# Mutating a minibinder against a DUF2190 family protein

The target was a DUF2190 family protein.

Target sequence: MAKAAYYQKADVIDYTNTGEAIGYHDVVVMGSLVGVAEEEIASNTTGAVAIVGAYSLPTDAADITVGMPVYWDASSGKAVKENSGSLPCAGVAVGASASGSVPVKLNVLSAVAG

Starting binder: GPPPPEWLRRLAAIRDPRENIEEVAEIIREALAENGGLRPAEVRRYRRDNFPDAERYSRLSDLVYGQ

Predicted starting complex, target first:
Amino acid sequence: MAKAAYYQKADVIDYTNTGEAIGYHDVVVMGSLVGVAEEEIASNTTGAVAIVGAYSLPTDAADITVGMPVYWDASSGKAVKENSGSLPCAGVAVGASASGSVPVKLNVLSAVAG
Amino acid sequence: GPPPPEWLRRLAAIRDPRENIEEVAEIIREALAENGGLRPAEVRRYRRDNFPDAERYSRLSDLVYGQ
Repeated sequence: MAKAAYYQKADVIDYTNTGEAIGYHDVVVMGSLVGVAEEEIASNTTGAVAIVGAYSLPTDAADITVGMPVYWDASSGKAVKENSGSLPCAGVAVGASASGSVPVKLNVLSAVAG
Repeated sequence: GPPPPEWLRRLAAIRDPRENIEEVAEIIREALAENGGLRPAEVRRYRRDNFPDAERYSRLSDLVYGQ
């Protein structure tokens, strides 16, 4: 019978970018995962994307508090409080939004088909 | 195939990369500035072998790219 085998710690994964170039610390949406690029990743290359940890994400929302789910709106390049449609969940706030940013622990909540 | 690039030799010579993160970062910064750049597969293997956790890798990445 086939069994699971250890693969890697996966705090940081290899991501093959099939889109436009990704800049250092850009937010990267990878299906249900939301990550942060830990290097520049040219189009059609593979690079490091963190999927664990808390990252300070830009936001216009002034009223995010610890424990709130936070979504990523790629069109504005901002974290938002509400899933207006099918925005991916980046994770959960681990601090209050302030000065245009909010600290989010990545991938705490999985996207769920509704 | 081609011989290993100089930056890979320099990284391989570091006995304890996690205790020498600044030296690792310096080698990577210099390699990024060269024509040809880094070899992606070898960098990925080096990362997985020596910096598996997000905290240490993020510190390395900040030293390389945060300047």

All structures and outcomes described here are model predictions, and none has been tested by experiment.

## L38→R/R39→Y

The L38→R/R39→Y variant was predicted to outperform the starting design in binding, and it became the incumbent. Neither of these binder loop positions had held a steady contact. Now Y39 rested against target E39, while R38 grazed target A42 and T45. Elsewhere, binder R44 gained a salt bridge with target E39, S61 settled against target Y24, and Y65 hydrogen-bonded to the target's E40 backbone. Because the mutations came together, neither could be credited alone.

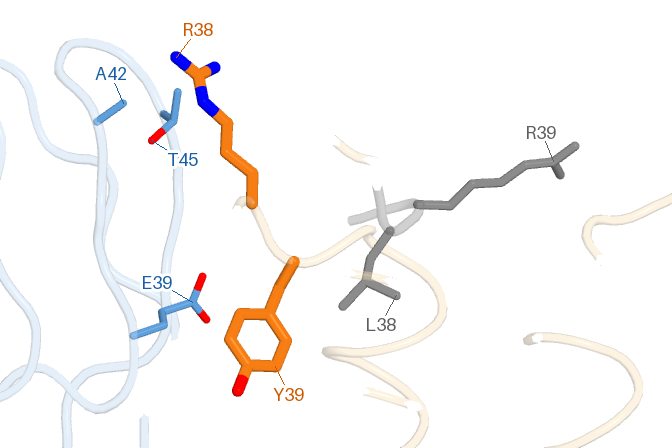
L38→R/R39→Y near target E39, A42 and T45, with the old binder laid onto the new pose, old side chains in gray, new ones in orange and target residues in blue. These views use one predicted model apiece and draw its polar contacts as dashes; the description keeps to bonds found in a majority of the models.

## D62→Y

What D62→Y did to predicted binding was weaken it sharply. In helix 4 of the binder, D62 had hydrogen-bonded to target Y24 through both backbone and side chain. The variant could not be placed reliably on the target. A bulky ring was probably a poor substitute for a compact carboxylate at this spot.

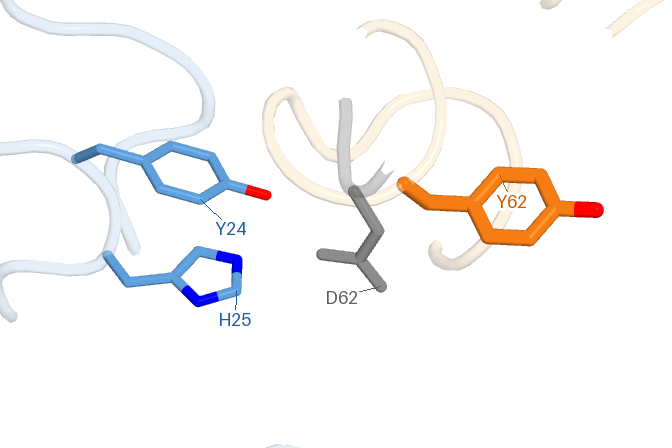
D62→Y laid onto the earlier pose, with target Y24 and H25.

## R44→L

R44→L yielded a binder expected to grip the target far less firmly than the incumbent. From helix 3, R44 had formed a salt bridge with target E39 and a hydrogen bond to the target's T46 backbone. A leucine side chain can do neither, which may explain why no convincing complex emerged.

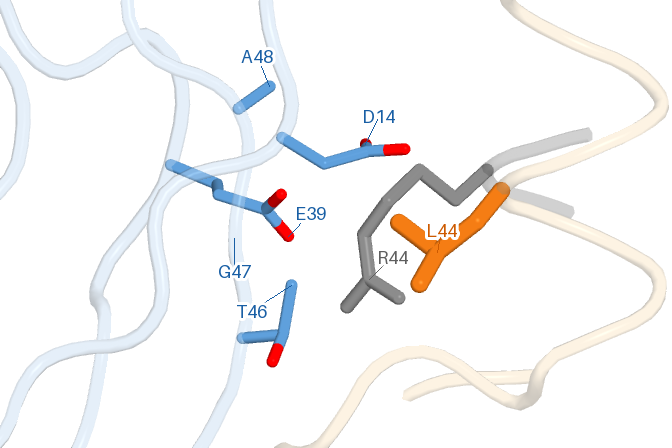
R44→L with target D14, E39, T46, G47 and A48.

## P52→V

The P52→V variant's modelled binding fell short of the incumbent's. Proline and valine alike only brushed target K9 and D11, and the variant even gained a salt bridge from binder R47 to target E39, so the contacts did not explain the loss. Proline's rigidity may have helped shape the binder loop between helices 3 and 4.

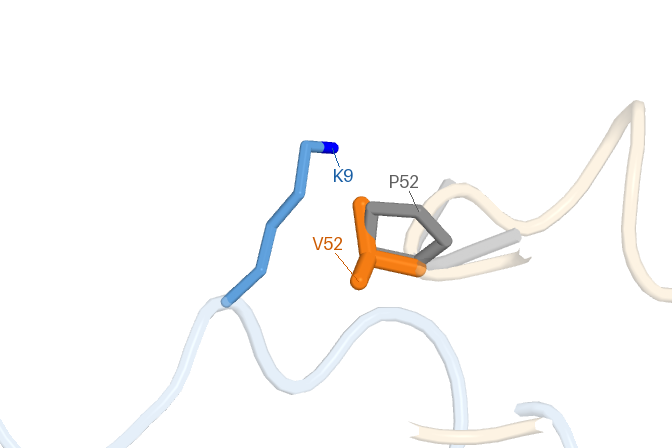
P52→V beside target K9.

## D53→K

The predicted effect of D53→K was to weaken binding greatly, leaving the binding mode uncertain. D53, in the same binder loop, had made only glancing contact with target K9 and D11, too little to account for the drop. Reversing the charge near K9 might have been unfavorable, or the loop might have needed aspartate for its shape.

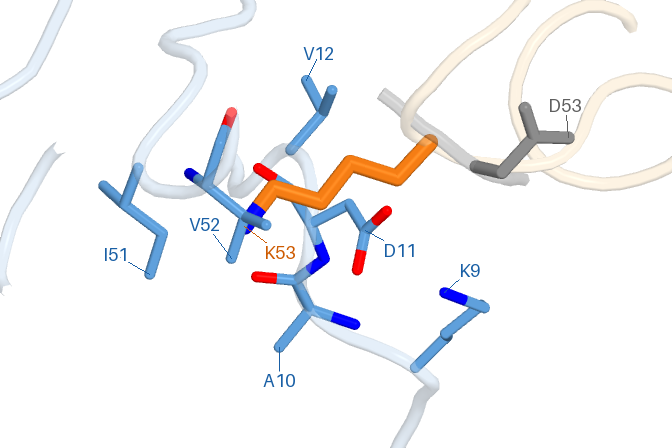
D53→K laid onto the earlier pose, with target residues including K9, D11 and V12.

## Y57→R

Y57→R gave a binder computed to hold the target much more loosely than the incumbent, with no dependable pose. The helix 4 tyrosine had lain against target V12, E38 and A48. Although arginine might have paired with the glutamate, the valine and alanine offered a nonpolar strand surface that presumably suited a ring better than a charge.

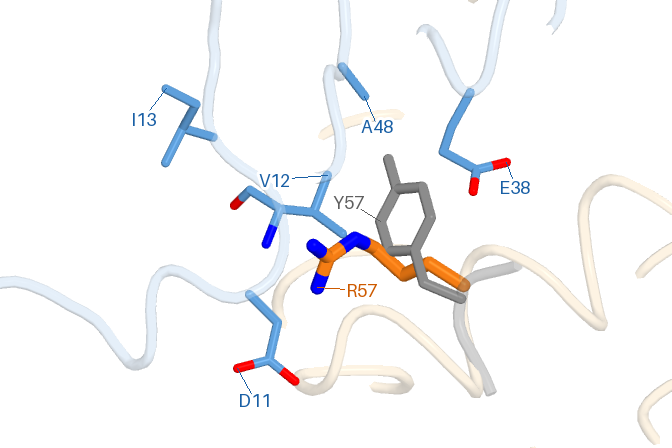
Y57→R laid onto the earlier pose, with target residues including V12, E38 and A48.

## A54→Y/S58→L

In predicted binding, the A54→Y/S58→L variant trailed the incumbent badly, and its placement was unresolved. In helix 4, A54 had nestled against target D11 and hydrogen-bonded to it through the binder backbone, while S58 had hydrogen-bonded to target E38. Crowding at the first position or lost polarity at the second could have been responsible; the pair did not distinguish them.

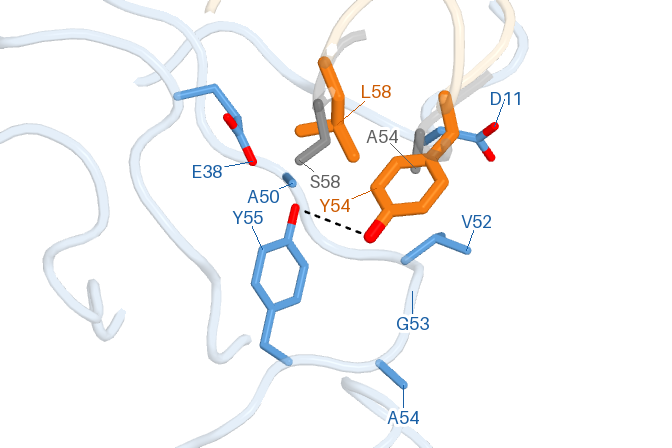
A54→Y/S58→L with target residues including D11, E38 and Y55.

## S58→D

What S58→D did to modelled binding was strengthen it, and this variant became the incumbent. Serine's hydrogen bond to target E38 gave way to one between the aspartate and H25, on a target strand. D58 also lay against E38, bringing like charges close together. The histidine interaction apparently outweighed that repulsion.

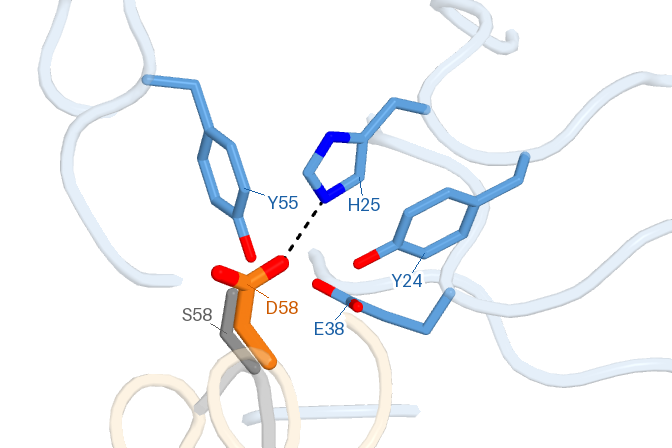
S58→D with target Y24, H25, E38 and Y55.

## Y65→Q

Y65→Q produced a binder predicted to grip far less firmly than the incumbent. In helix 4, Y65 had spread across target Y24, E39 and E40 and hydrogen-bonded to the E40 backbone. With glutamine, the model found no trustworthy arrangement. An amide can form hydrogen bonds, but it probably could not replace the ring's broad contact with these target loops.

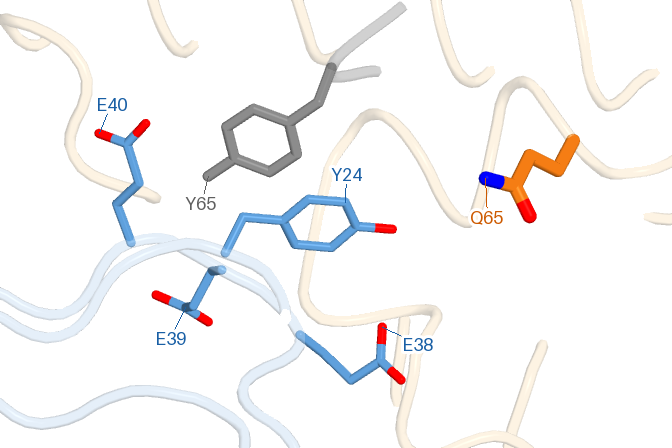
Y65→Q laid onto the earlier pose, with target Y24 and E38 to E40.

## A54→P

The A54→P variant was expected to underperform the incumbent by a wide margin, and it lacked a well-defined pose. Proline has no backbone amide hydrogen to donate, so it probably forfeited the hydrogen bond that binder A54 had made to target D11. Its ring may also have fitted poorly where a methyl group had sat.

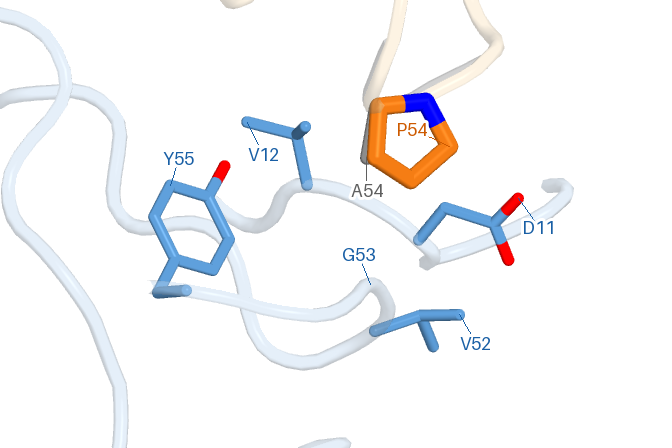
A54→P with target residues including D11, V12 and Y55.

## R47→I

R47→I weakened computed binding severely and left the docking in doubt. This helix 3 arginine had only skimmed target E38 and E39, so its direct contacts explained little. A long, positive side chain may nevertheless have complemented that acidic loop in a way isoleucine could not.

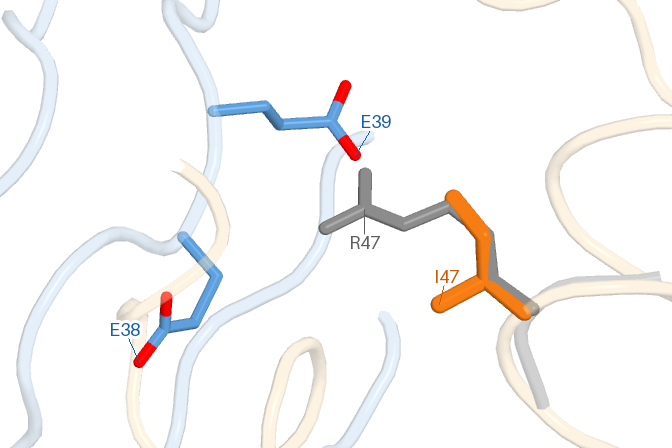
R47→I laid onto the earlier pose, with target E38 and E39.

## S61→N

S61→N yielded a binder with a much weaker predicted grip than the incumbent's. The helix 4 serine had tucked against target Y24 while hydrogen-bonding to both the backbone and side chain of target E38. Asparagine is also polar, yet gave no credible complex, suggesting that the space called for something as small as serine.

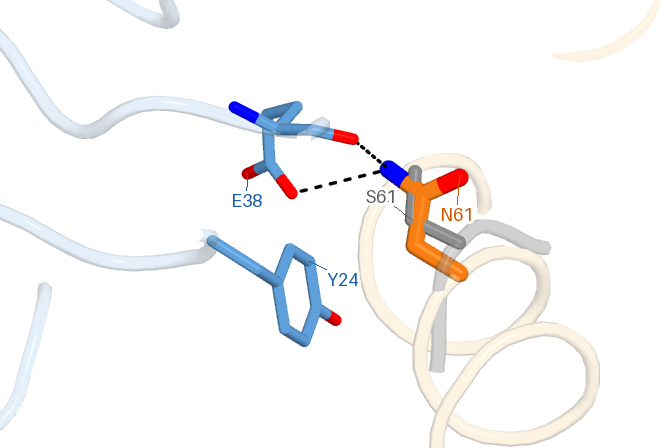
S61→N with target Y24 and E38.

## D58→L

The D58→L variant's modelled binding lagged far behind the incumbent's, without a settled pose. Leucine removed the binder's like charge beside target E38, but also the ability to hydrogen-bond to target H25. Since both serine and aspartate had found polar partners here, hydrogen bonding seemed to matter more than avoiding repulsion.

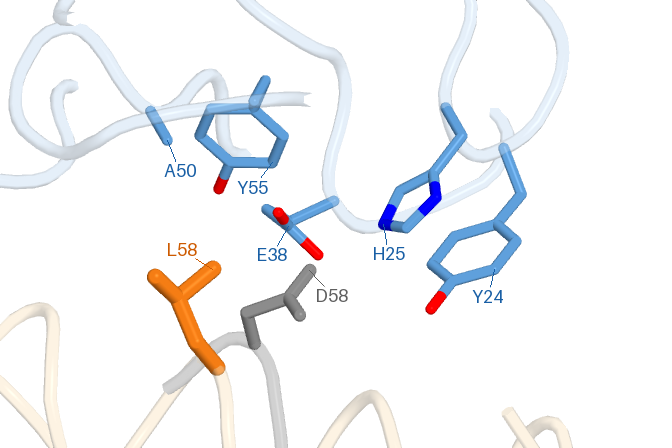
D58→L with target residues including Y24, H25 and E38.

## Y39→K

What Y39→K did to predicted binding was weaken it drastically. Binder Y39 had leaned on target E39, and lysine might have offered that glutamate a salt bridge, but no reliable pose resulted. The starting arginine had made no steady contact either, so this loop position appeared to benefit more from a ring than from a positive charge.

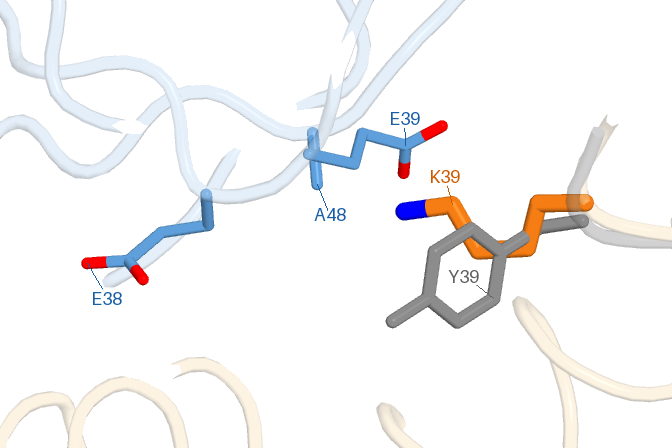
Y39→K laid onto the earlier pose, with target E38, E39 and A48.

## R48→K/D53→H

R48→K/D53→H gave a binder expected to hold on far less firmly than the incumbent, and its position on the target was unclear. R48, in helix 3, had formed a salt bridge with target D14, while D53 had lightly touched target K9 and D11. Lysine kept the charge but lacked arginine's reach and forked tip. However, D53 had already proved sensitive alone, so the loss could not be assigned to either mutation.

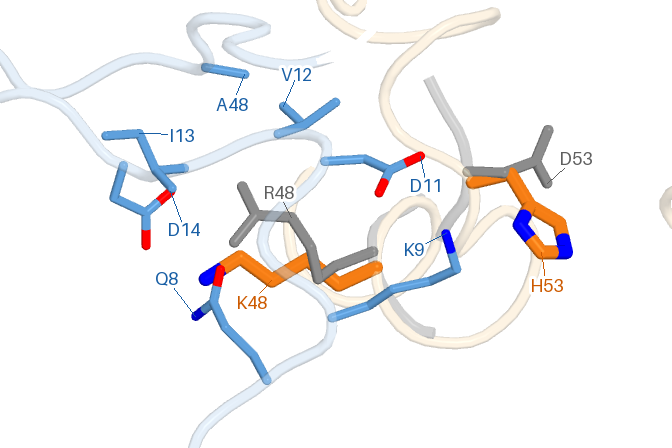
R48→K/D53→H laid onto the earlier pose, with target residues including K9, D11 and D14.

## P52→H

The P52→H variant was computed to bind far worse than the incumbent. Histidine pressed against target K9, which the binder's proline had merely grazed along with target D11, so closer contact did not account for the result. As with valine, losing proline's restraint on the loop was a plausible cause.

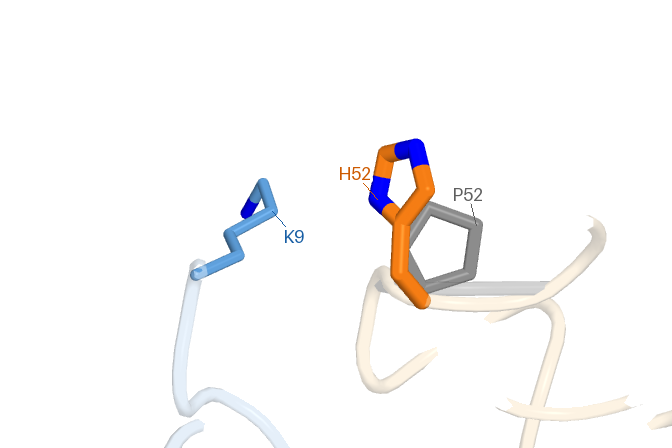
P52→H beside target K9.

## Y57→F

The predicted effect of Y57→F was to strengthen binding, and the variant took over as incumbent. Phenylalanine met the same target residues as tyrosine, V12, E38 and A48, so no new partner explained the gain. Taken with the arginine result, this suggested that the site favored a nonpolar ring, and that the hydroxyl may have been costly to bury.

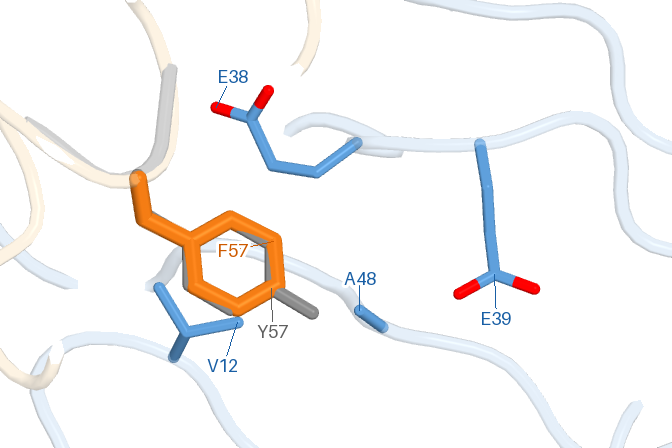
Y57→F with target V12, E38, E39 and A48.

## Y65→W

Y65→W yielded a binder modelled as gripping much less firmly than the incumbent. Tryptophan still lay against target Y24 and E39, but both its remaining contact and its backbone hydrogen-bond partner switched from target E40 to E38. Together with glutamine, this suggested that tyrosine's particular shape and hydroxyl placement mattered, beyond simply being aromatic or polar.

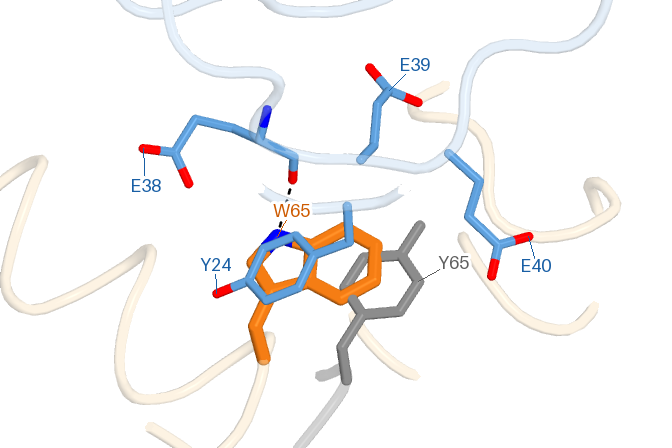
Y65→W with target Y24 and E38 to E40.

## R47→H

The R47→H variant's predicted binding fell far below the incumbent's. By this stage, binder R47 formed a salt bridge with target E39. Histidine held no steady contact, the pose shifted, and binder R44 came to rest against target G47. Like isoleucine, the shorter and mostly neutral histidine probably lacked the reach and charge to engage the acidic loop.

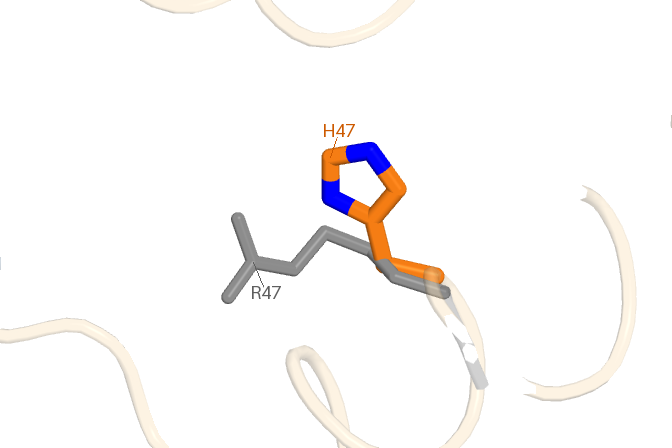
R47→H with the old binder laid onto the new pose and no target residue close enough to be drawn.

## The resulting design and the target's preferences

The best design carried L38→R/R39→Y/Y57→F/S58→D. It was predicted to bind far better than the starting design, with a confidently modelled interface.

Final binder: GPPPPEWLRRLAAIRDPRENIEEVAEIIREALAENGGRYPAEVRRYRRDNFPDAERFDRLSDLVYGQ

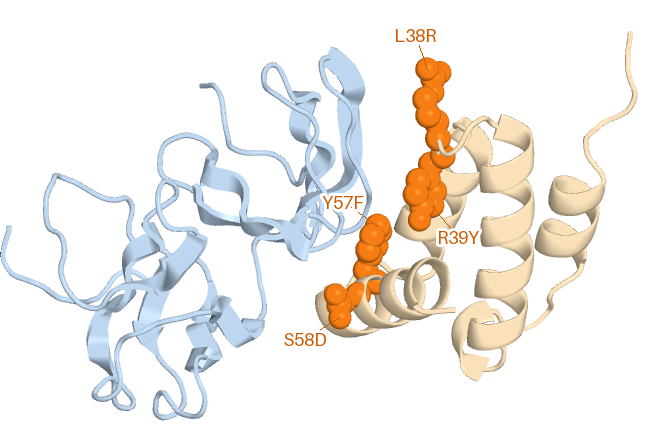
The whole final complex, with the target in pale blue, the binder in pale orange and side chains that differ from the start as orange spheres.

The predictions favored an interface carried largely by binder helix 4. It needed a nonpolar ring, F57, against target V12, E38 and A48, and a tyrosine, Y65, across target Y24, E39 and E40. Small residues served best elsewhere on that helix: A54 with its backbone free to bond to target D11, D58 bonding to target H25, S61 fitting between target Y24 and E38, and D62 beside target Y24.

On helix 3, the models favored arginines, with R47 paired to target E39, R44 against target T46, and R48 paired to target D14, although R48 was never mutated alone. In the binder's loops, they favored Y39 against target E39, and keeping P52 and D53 despite their slight contacts.

The changes to avoid, by these predictions, were bulkier side chains at binder positions 61, 62 and 65, a smaller one at 65, proline at 54, leucine at 58, and loss of arginine at 44 or 47. Acidic as this target surface was, positive charge was disfavored at 39, 53 and 57, and at 39 and 57 the models preferred an aromatic ring.